The target is an AbrB/MazE/SpoVT family DNA-binding domain-containing protein from Salipaludibacillus agaradhaerens: MENAHHLTLINTHLTCTFSRHQTVRLPYELRKKLPFLQRESVSVIFGDNQHEIKIVRPGPESYHNEMSVNKNGTIRIPSEIKKFMSIKEGDVLSIFLFHNHEGLVLYRC

The starting design is a 75-residue minibinder: FKEEMKRVIEEIRRKVRERGLSKDEAESPVLNALIKFVPDPDLSMRLMMESSRIVKESSSPEEALDKIERLVESQ

Co-folded model of the target and the binder:
């Protein structure tokens, strides 16, 4: 079994909570480190598997969909992802950071 | 949405050939494309659920993508 030879993720030890408005709010400590979250939209998509949500800069790939980042770090999760993963309000998501600081992965335990 | 999905599926086939993607690695791009391109949310969800089932039942990424393409075209 290979250990840590795939895309490197950094455990931030931070979490966010899925809101009744189908949003997550990224902690300020994390937002201040991540330029791609400043005044831009993001792509909110399934990650490498369907148990992860990936939040990245909008990319050139045709299937990326864009969501706005609100001033307080709030990002709406596509309803299809919410439904497919069965995420409910109050669910806690762990936050991982790409080592290059170009994206985040939200993982529901 | 059929044209867009056909184009995305061909893009994924190319990545399977060039990078050796597994069927599980090919699944997420398919689901992401269904979210983006299928305008009816109920149809989008049904196609996502069927596509996930096809991936689980298929023995290869190529088999899964062929079946998903046929599923999409039949709509």
């Amino acid at each position: 079994m290979e250990n840590a030879h795939h895309l490197t993720l950094i455990n931030t030890h931070l979490t966010c909570t899925f809101s009744r408005h189908q949003t997550v709010r990224l902690p300020y400590e994390l937002r201040k480190k991540l330029p791609f979250l400043q005044r831009e939209s993001v792509s909110v998509i399934f990650g490498d598997n369907q148990h992860e949500i990936k939040i990245v800069r909008p990319g050139p790939e045709s299937y990326h969909n864009e969501m706005s980042v609100n001033k307080n770090g709030t990002i709406r999760i596509p309803s299809e992802i919410k439904k497919f993963m069965s995420i409910k309000e109050g669910d806690v998501l762990s936050i991982f950071l790409f080592h290059n600081h170009e994206g985040l992965v939200l993982y529901r335990c | 949405f059929k044209e867009e999905m056909k184009r995305v599926i061909e893009e994924i086939r190319r990545k399977v050939r060039e990078r050796g993607l597994s069927k599980d690695e090919a699944e997420s791009p398919v689901l992401n494309a269904l979210i983006k391109f299928v305008p009816d949310p109920d149809l989008s969800m049904r196609l996502m659920m069927e596509s996930s089932r096809i991936v689980k039942e298929s023995s290869s990424p190529e088999e899964a993508l062929d079946k998903i393409e046929r599923l999409v075209e039949s709509q």

The site on the target comprises strand residues I45 and F46, loops at G47–Q50 and around Y63, and a helix bearing E80, I81, K83 and F84. The binder lays helix 2 across F46, helix 3 against F84, and helix 1 near E61 and S62. All structures and binding outcomes here are computed, with no experiment behind them. Each mutant is made from the reference, the best design so far.

## Mutant 1

Under V8->A + E11->Y + A33->S + K36->M, interaction with the target is predicted to be strongly disfavoured. No reliable pose emerges. In the reference, binder K36 hydrogen-bonds to the backbone of target S62 and H64, and binder E11 to S62, while V8 and A33 only graze this loop. Methionine cannot replace lysine as a donor, which may contribute. The reference stands.

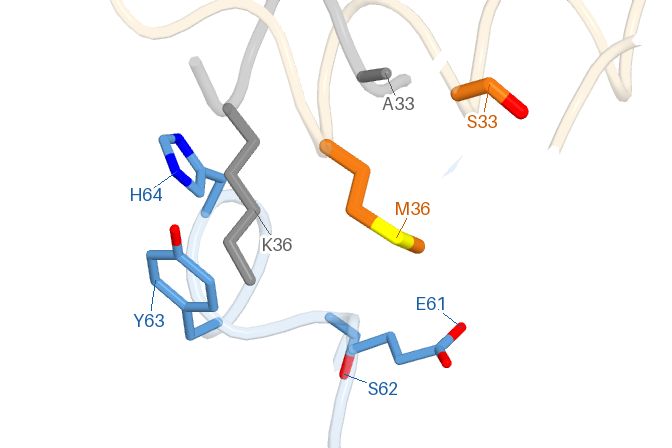
K36->M and A33->S beside target E61–H64, with old side chains gray, new ones orange and target residues blue. Only one of the repeated predictions is pictured each time, with dashes for its possible hydrogen bonds; the description keeps to bonds found in a majority of the models.

## Mutant 2

R7->Y + K15->V leaves the predicted hold on the target much looser, with no dependable pose. Both sit in helix 1. R7 has no steady partner, but K15 forms a salt bridge with target E61. Valine cannot make that bridge and favours helices less, so it is the likelier cause.

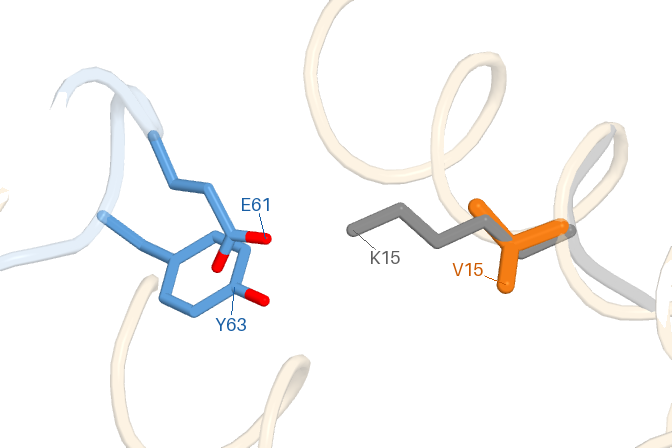
K15->V near target E61 and Y63, overlaid on the reference pose.

## Mutant 3

The N32->S + M45->S mutant loses much of its predicted affinity. Its placement becomes uncertain. Binder N32 lies against target I45, F46 and Y63 and hydrogen-bonds to the F46 backbone, while M45 covers target E80, K83 and F84. Serine is probably too short for either job.

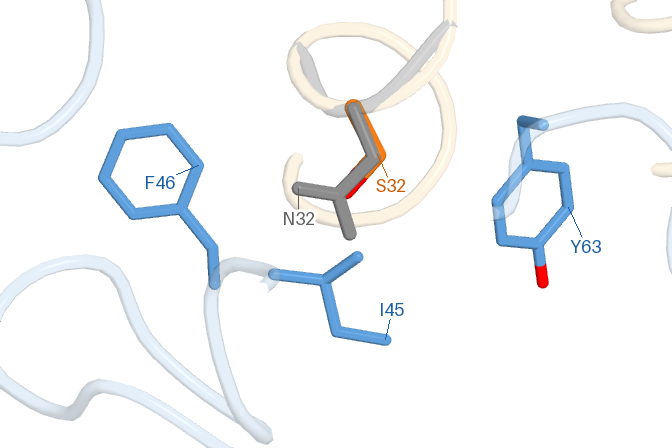
N32->S near target I45, F46 and Y63, overlaid on the reference pose.

## Mutant 4

With A33->K + I35->V, modelled binding is heavily disfavoured. No convincing complex forms. Binder I35 nestles against target F46, E80 and I81, and valine may underfill that space. Lysine also adds length and charge where A33 just brushes target Y63. The two effects cannot be separated.

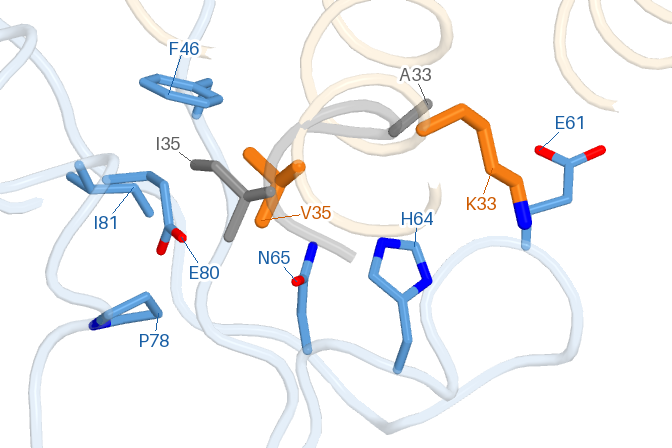
I35->V and A33->K among target F46, E61, H64, E80 and I81.

## Mutant 5

F37->L + M49->D greatly loosens the computed hold. The pose is unresolved. Binder F37 rests on target S62, and M49 on target F84. Aspartate is costly to shield from water and a poor partner for a phenyl face, a plausible explanation, although losing the F37 ring may also matter.

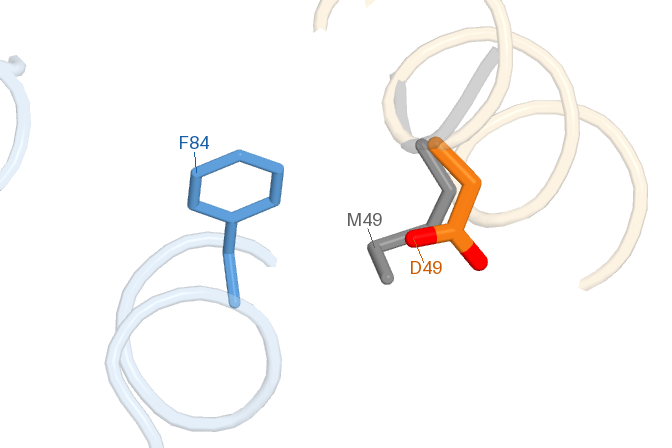
M49->D beside target F84, overlaid on the reference pose.

## Mutant 6

Predicted affinity falls sharply for E27->T + A33->D. The binder finds no settled position. Its E27 leans on target Q50, which threonine may not reach, and aspartate brings charge close to target Y63. Both newcomers also favour helices less, so helix 2 itself may suffer.

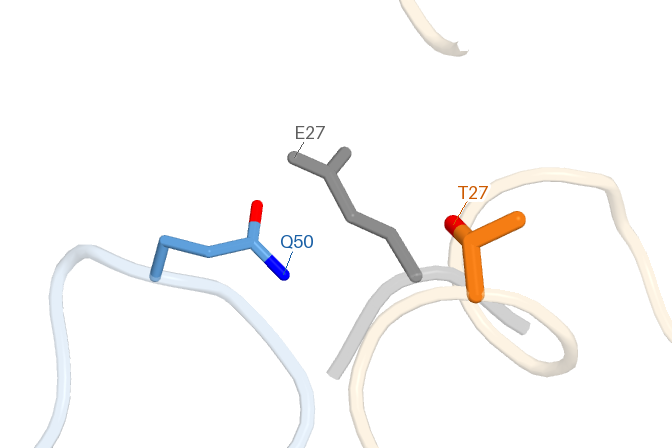
E27->T beside target Q50, overlaid on the reference pose.

## Mutant 7

Under R7->Y + P29->W, interaction is predicted to be favoured. This becomes the reference. Position 7 still has no steady contact, whereas W29 lies against target E61 instead of proline's partner, Y63. Binder D24 gains a backbone hydrogen bond to target Q50, and E25 meets target D48 despite their like charges. The target S62 contacts of E11, K36 and F37 loosen, with both hydrogen bonds lost. Removing proline may let helix 2 settle differently, though neither substitution is isolated.

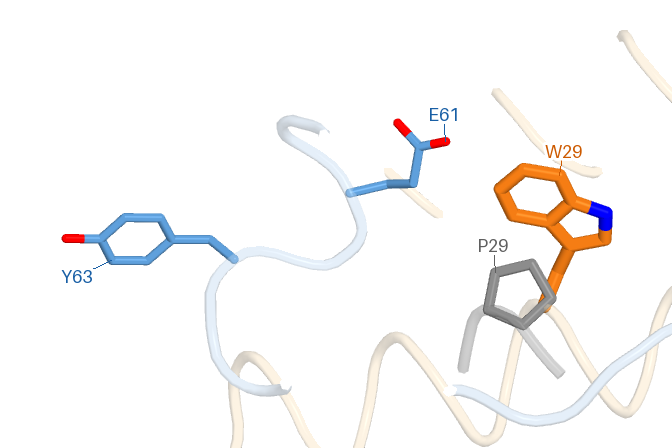
P29->W beside target E61 and Y63.

## Mutant 8

I35->V + M49->V leaves the modelled grip far weaker. No trustworthy pose remains. Both substitutions keep a nonpolar side chain but shorten it, one facing target F46, E80 and I81, the other target F84. With mutant 4, this suggests that size and shape matter alongside hydrophobicity.

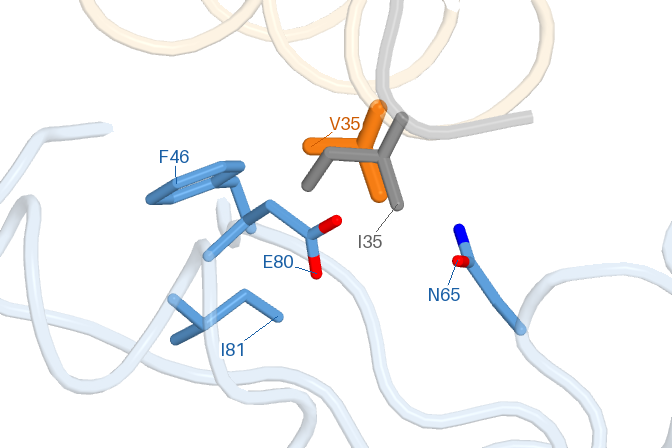
I35->V among target F46, N65, E80 and I81.

## Mutant 9

The W29->Y + N32->W mutant loses a great deal of computed affinity. It cannot be placed with confidence. Tyrosine keeps an aromatic ring where W29 meets target E61. The more drastic change is at 32, where a bulky indole probably crowds target I45 and F46 and disrupts asparagine's hydrogen bond to the strand.

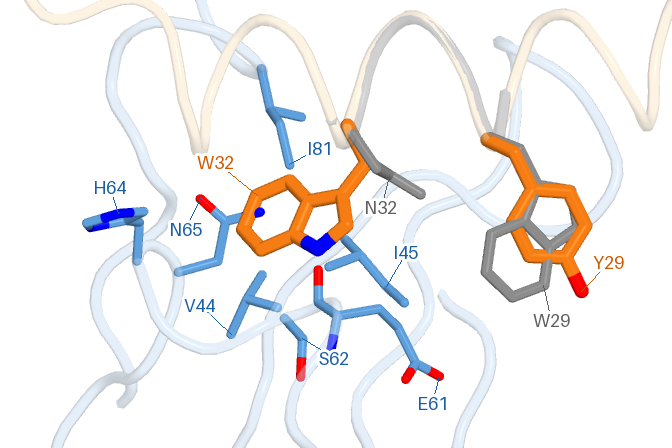
N32->W and W29->Y near target V44, I45, E61 and H64, overlaid on the reference pose.

## Mutant 10

With R19->Q + S22->Y + E25->I + M48->F, predicted binding is strongly disfavoured. The docking is unclear. Binder R19 and loop residue S22 contribute little or no contact, and isoleucine removes the like charge facing target D48. M48, however, fits among target F46, E80 and F84, where a rigid ring may not substitute for a flexible chain. The blame remains shared.

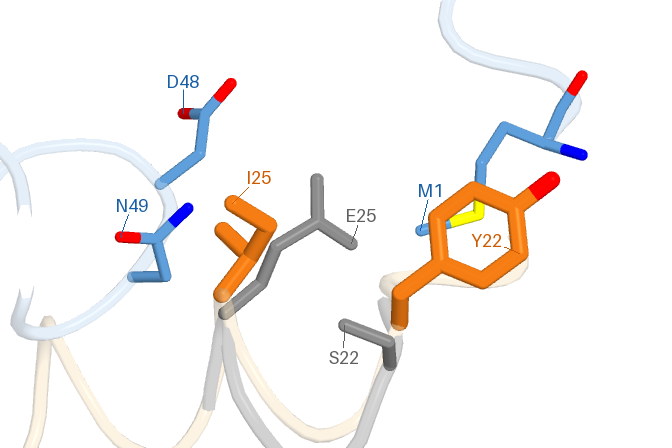
E25->I and S22->Y near target M1, D48 and N49, overlaid on the reference pose.

## Mutant 11

E11->L + P41->S tightens the predicted hold. Both substitutions are carried forward. Neither old residue has a steady contact in the reference. Now L11 sits against target Y63, while S41, in helix 3, skims target E80 and K83. Replacing an idle charge with a nonpolar partner for the tyrosine ring is the likelier source of the gain.

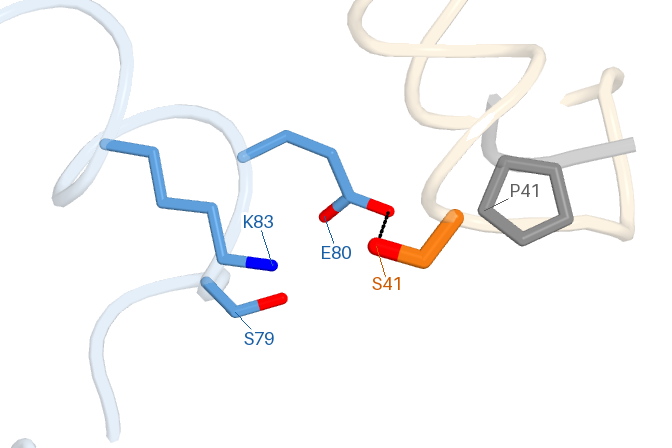
P41->S near target S79, E80 and K83.

## Mutant 12

The D24->T + I35->S mutant suffers a large loss of predicted affinity. Its pose is undetermined. Binder D24 bonds to target Q50 through backbone atoms, which threonine retains. Serine at 35 gives up most of the bulk contacting target F46, N65, E80 and I81, making it the stronger suspect.

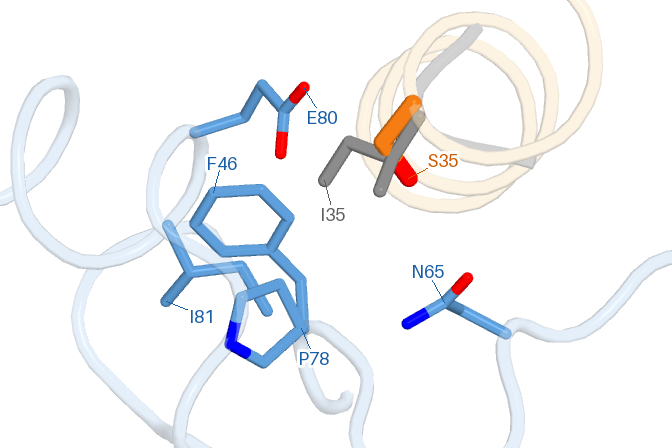
I35->S among target F46, N65, P78, E80 and I81, overlaid on the reference pose.

## Mutant 13

Under D24->I + K36->M + F37->M + M45->I, computed interaction is heavily disfavoured. The binder moves to another surface: I24 grazes target L7 and L9, M36 meets target E29, I45 meets target K33 and P35, and M37 has no steady partner. In the reference, K36 and F37 flank target Y63 and M45 reaches F84. Changing these together probably weakens the original fit.

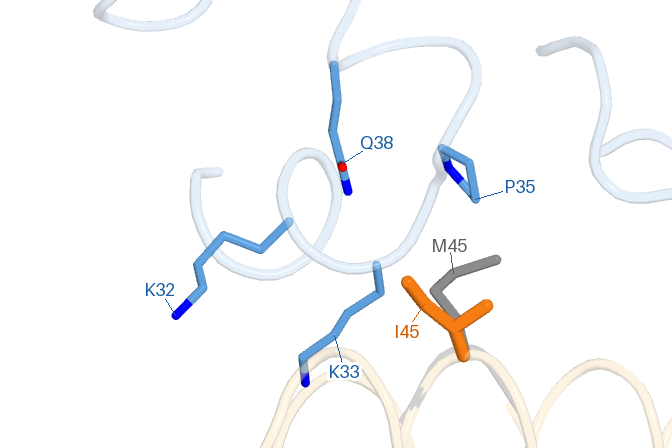
M45->I near target K32, K33, P35 and Q38, with the reference superposed on the mutant's pose.

## Mutant 14

Y7->R + R19->K + W29->M + S52->H leaves the modelled hold tighter. This is the new reference. Binder M29 contacts target Y63 in place of E61, while restoring R7 gives up a contact that Y7 has by now made with Y63. K19 has no steady partner, H52 keeps serine's contact with target F84, and D24 gains one with target N49. Methionine's flexible chain and histidine's larger surface may each suit the aromatic ring opposite.

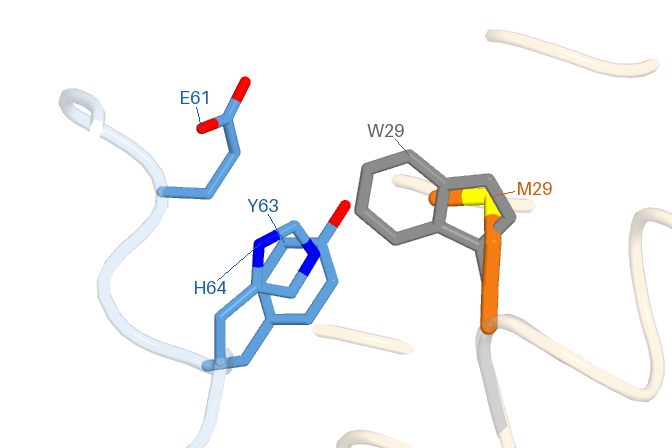
W29->M beside target E61, Y63 and H64.

## Mutant 15

The E27->S + A33->V + M45->K + H52->L mutant loses affinity by a wide margin in the prediction. No credible pose is found. Serine shortens the side chain facing target Q50, valine adds branching against Y63, and leucine replaces the ring beside F84. Lysine at 45 could pair with target E80 but also approaches K83. Any of these might disturb the fit.

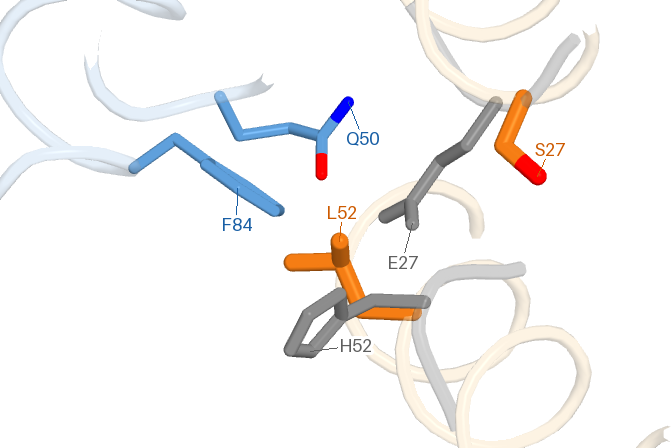
H52->L and E27->S beside target F84 and Q50, overlaid on the reference pose.

## Mutant 16

With V8->Y + E25->L, interaction is predicted to be disfavoured. L25 keeps the packing and backbone hydrogen bond with target D48 and removes the like charge. However, Y8 loses valine's contact with target Y63, as do binder L11 and F37, while K36 gains one with target H64. The larger residue at 8 probably unsettles the cluster around Y63, outweighing any electrostatic relief.

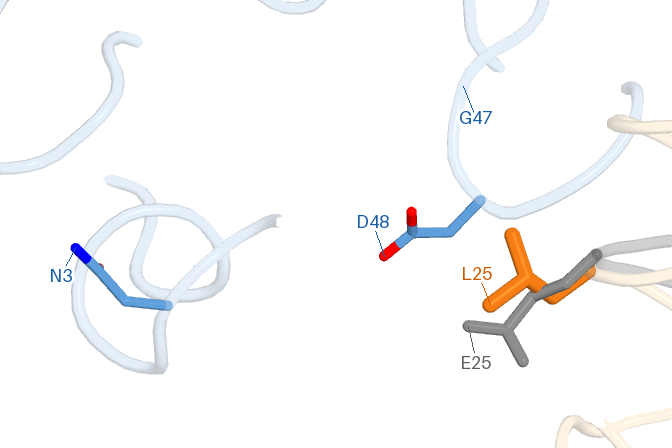
E25->L near target N3, G47 and D48.

## What the predictions favour

The best design overall is mutant 14: FKEEMKRVIELIRRKVREKGLSKDEAESMVLNALIKFVPDSDLSMRLMMESHRIVKESSSPEEALDKIERLVESQ

It differs from the start by E11->L + R19->K + P29->M + P41->S + S52->H. Its modelled interface is confident, and its predicted binding is far better.

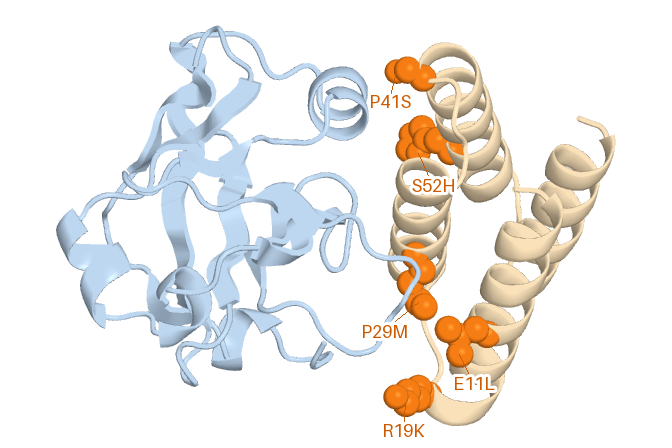
The final complex, with the target pale blue, the binder pale orange and side chains that differ from the start as orange spheres.

The predictions favour nonpolar cover for the target's aromatic rings. Target F46 and F84 take binder L31, a full-sized I35, flexible methionines at 45, 48 and 49, and H52 alongside. Target Y63 takes V8, L11, M29, a small A33, K36 and F37. Polar residues secure the neighbouring strand and loop: binder N32 bonds to the F46 backbone, S28 to G47, N49 and Q50, and the backbones of D24 and E25 to Q50 and D48.

The changes to avoid are shortening 35, shrinking or charging 45 and 49, replacing N32 or A33, and putting bulky rings at 8 or 48. Because substitutions always come in combination here, these preferences are inferences, best supported at positions that recur among the weaker mutants, such as 33, 35 and 45.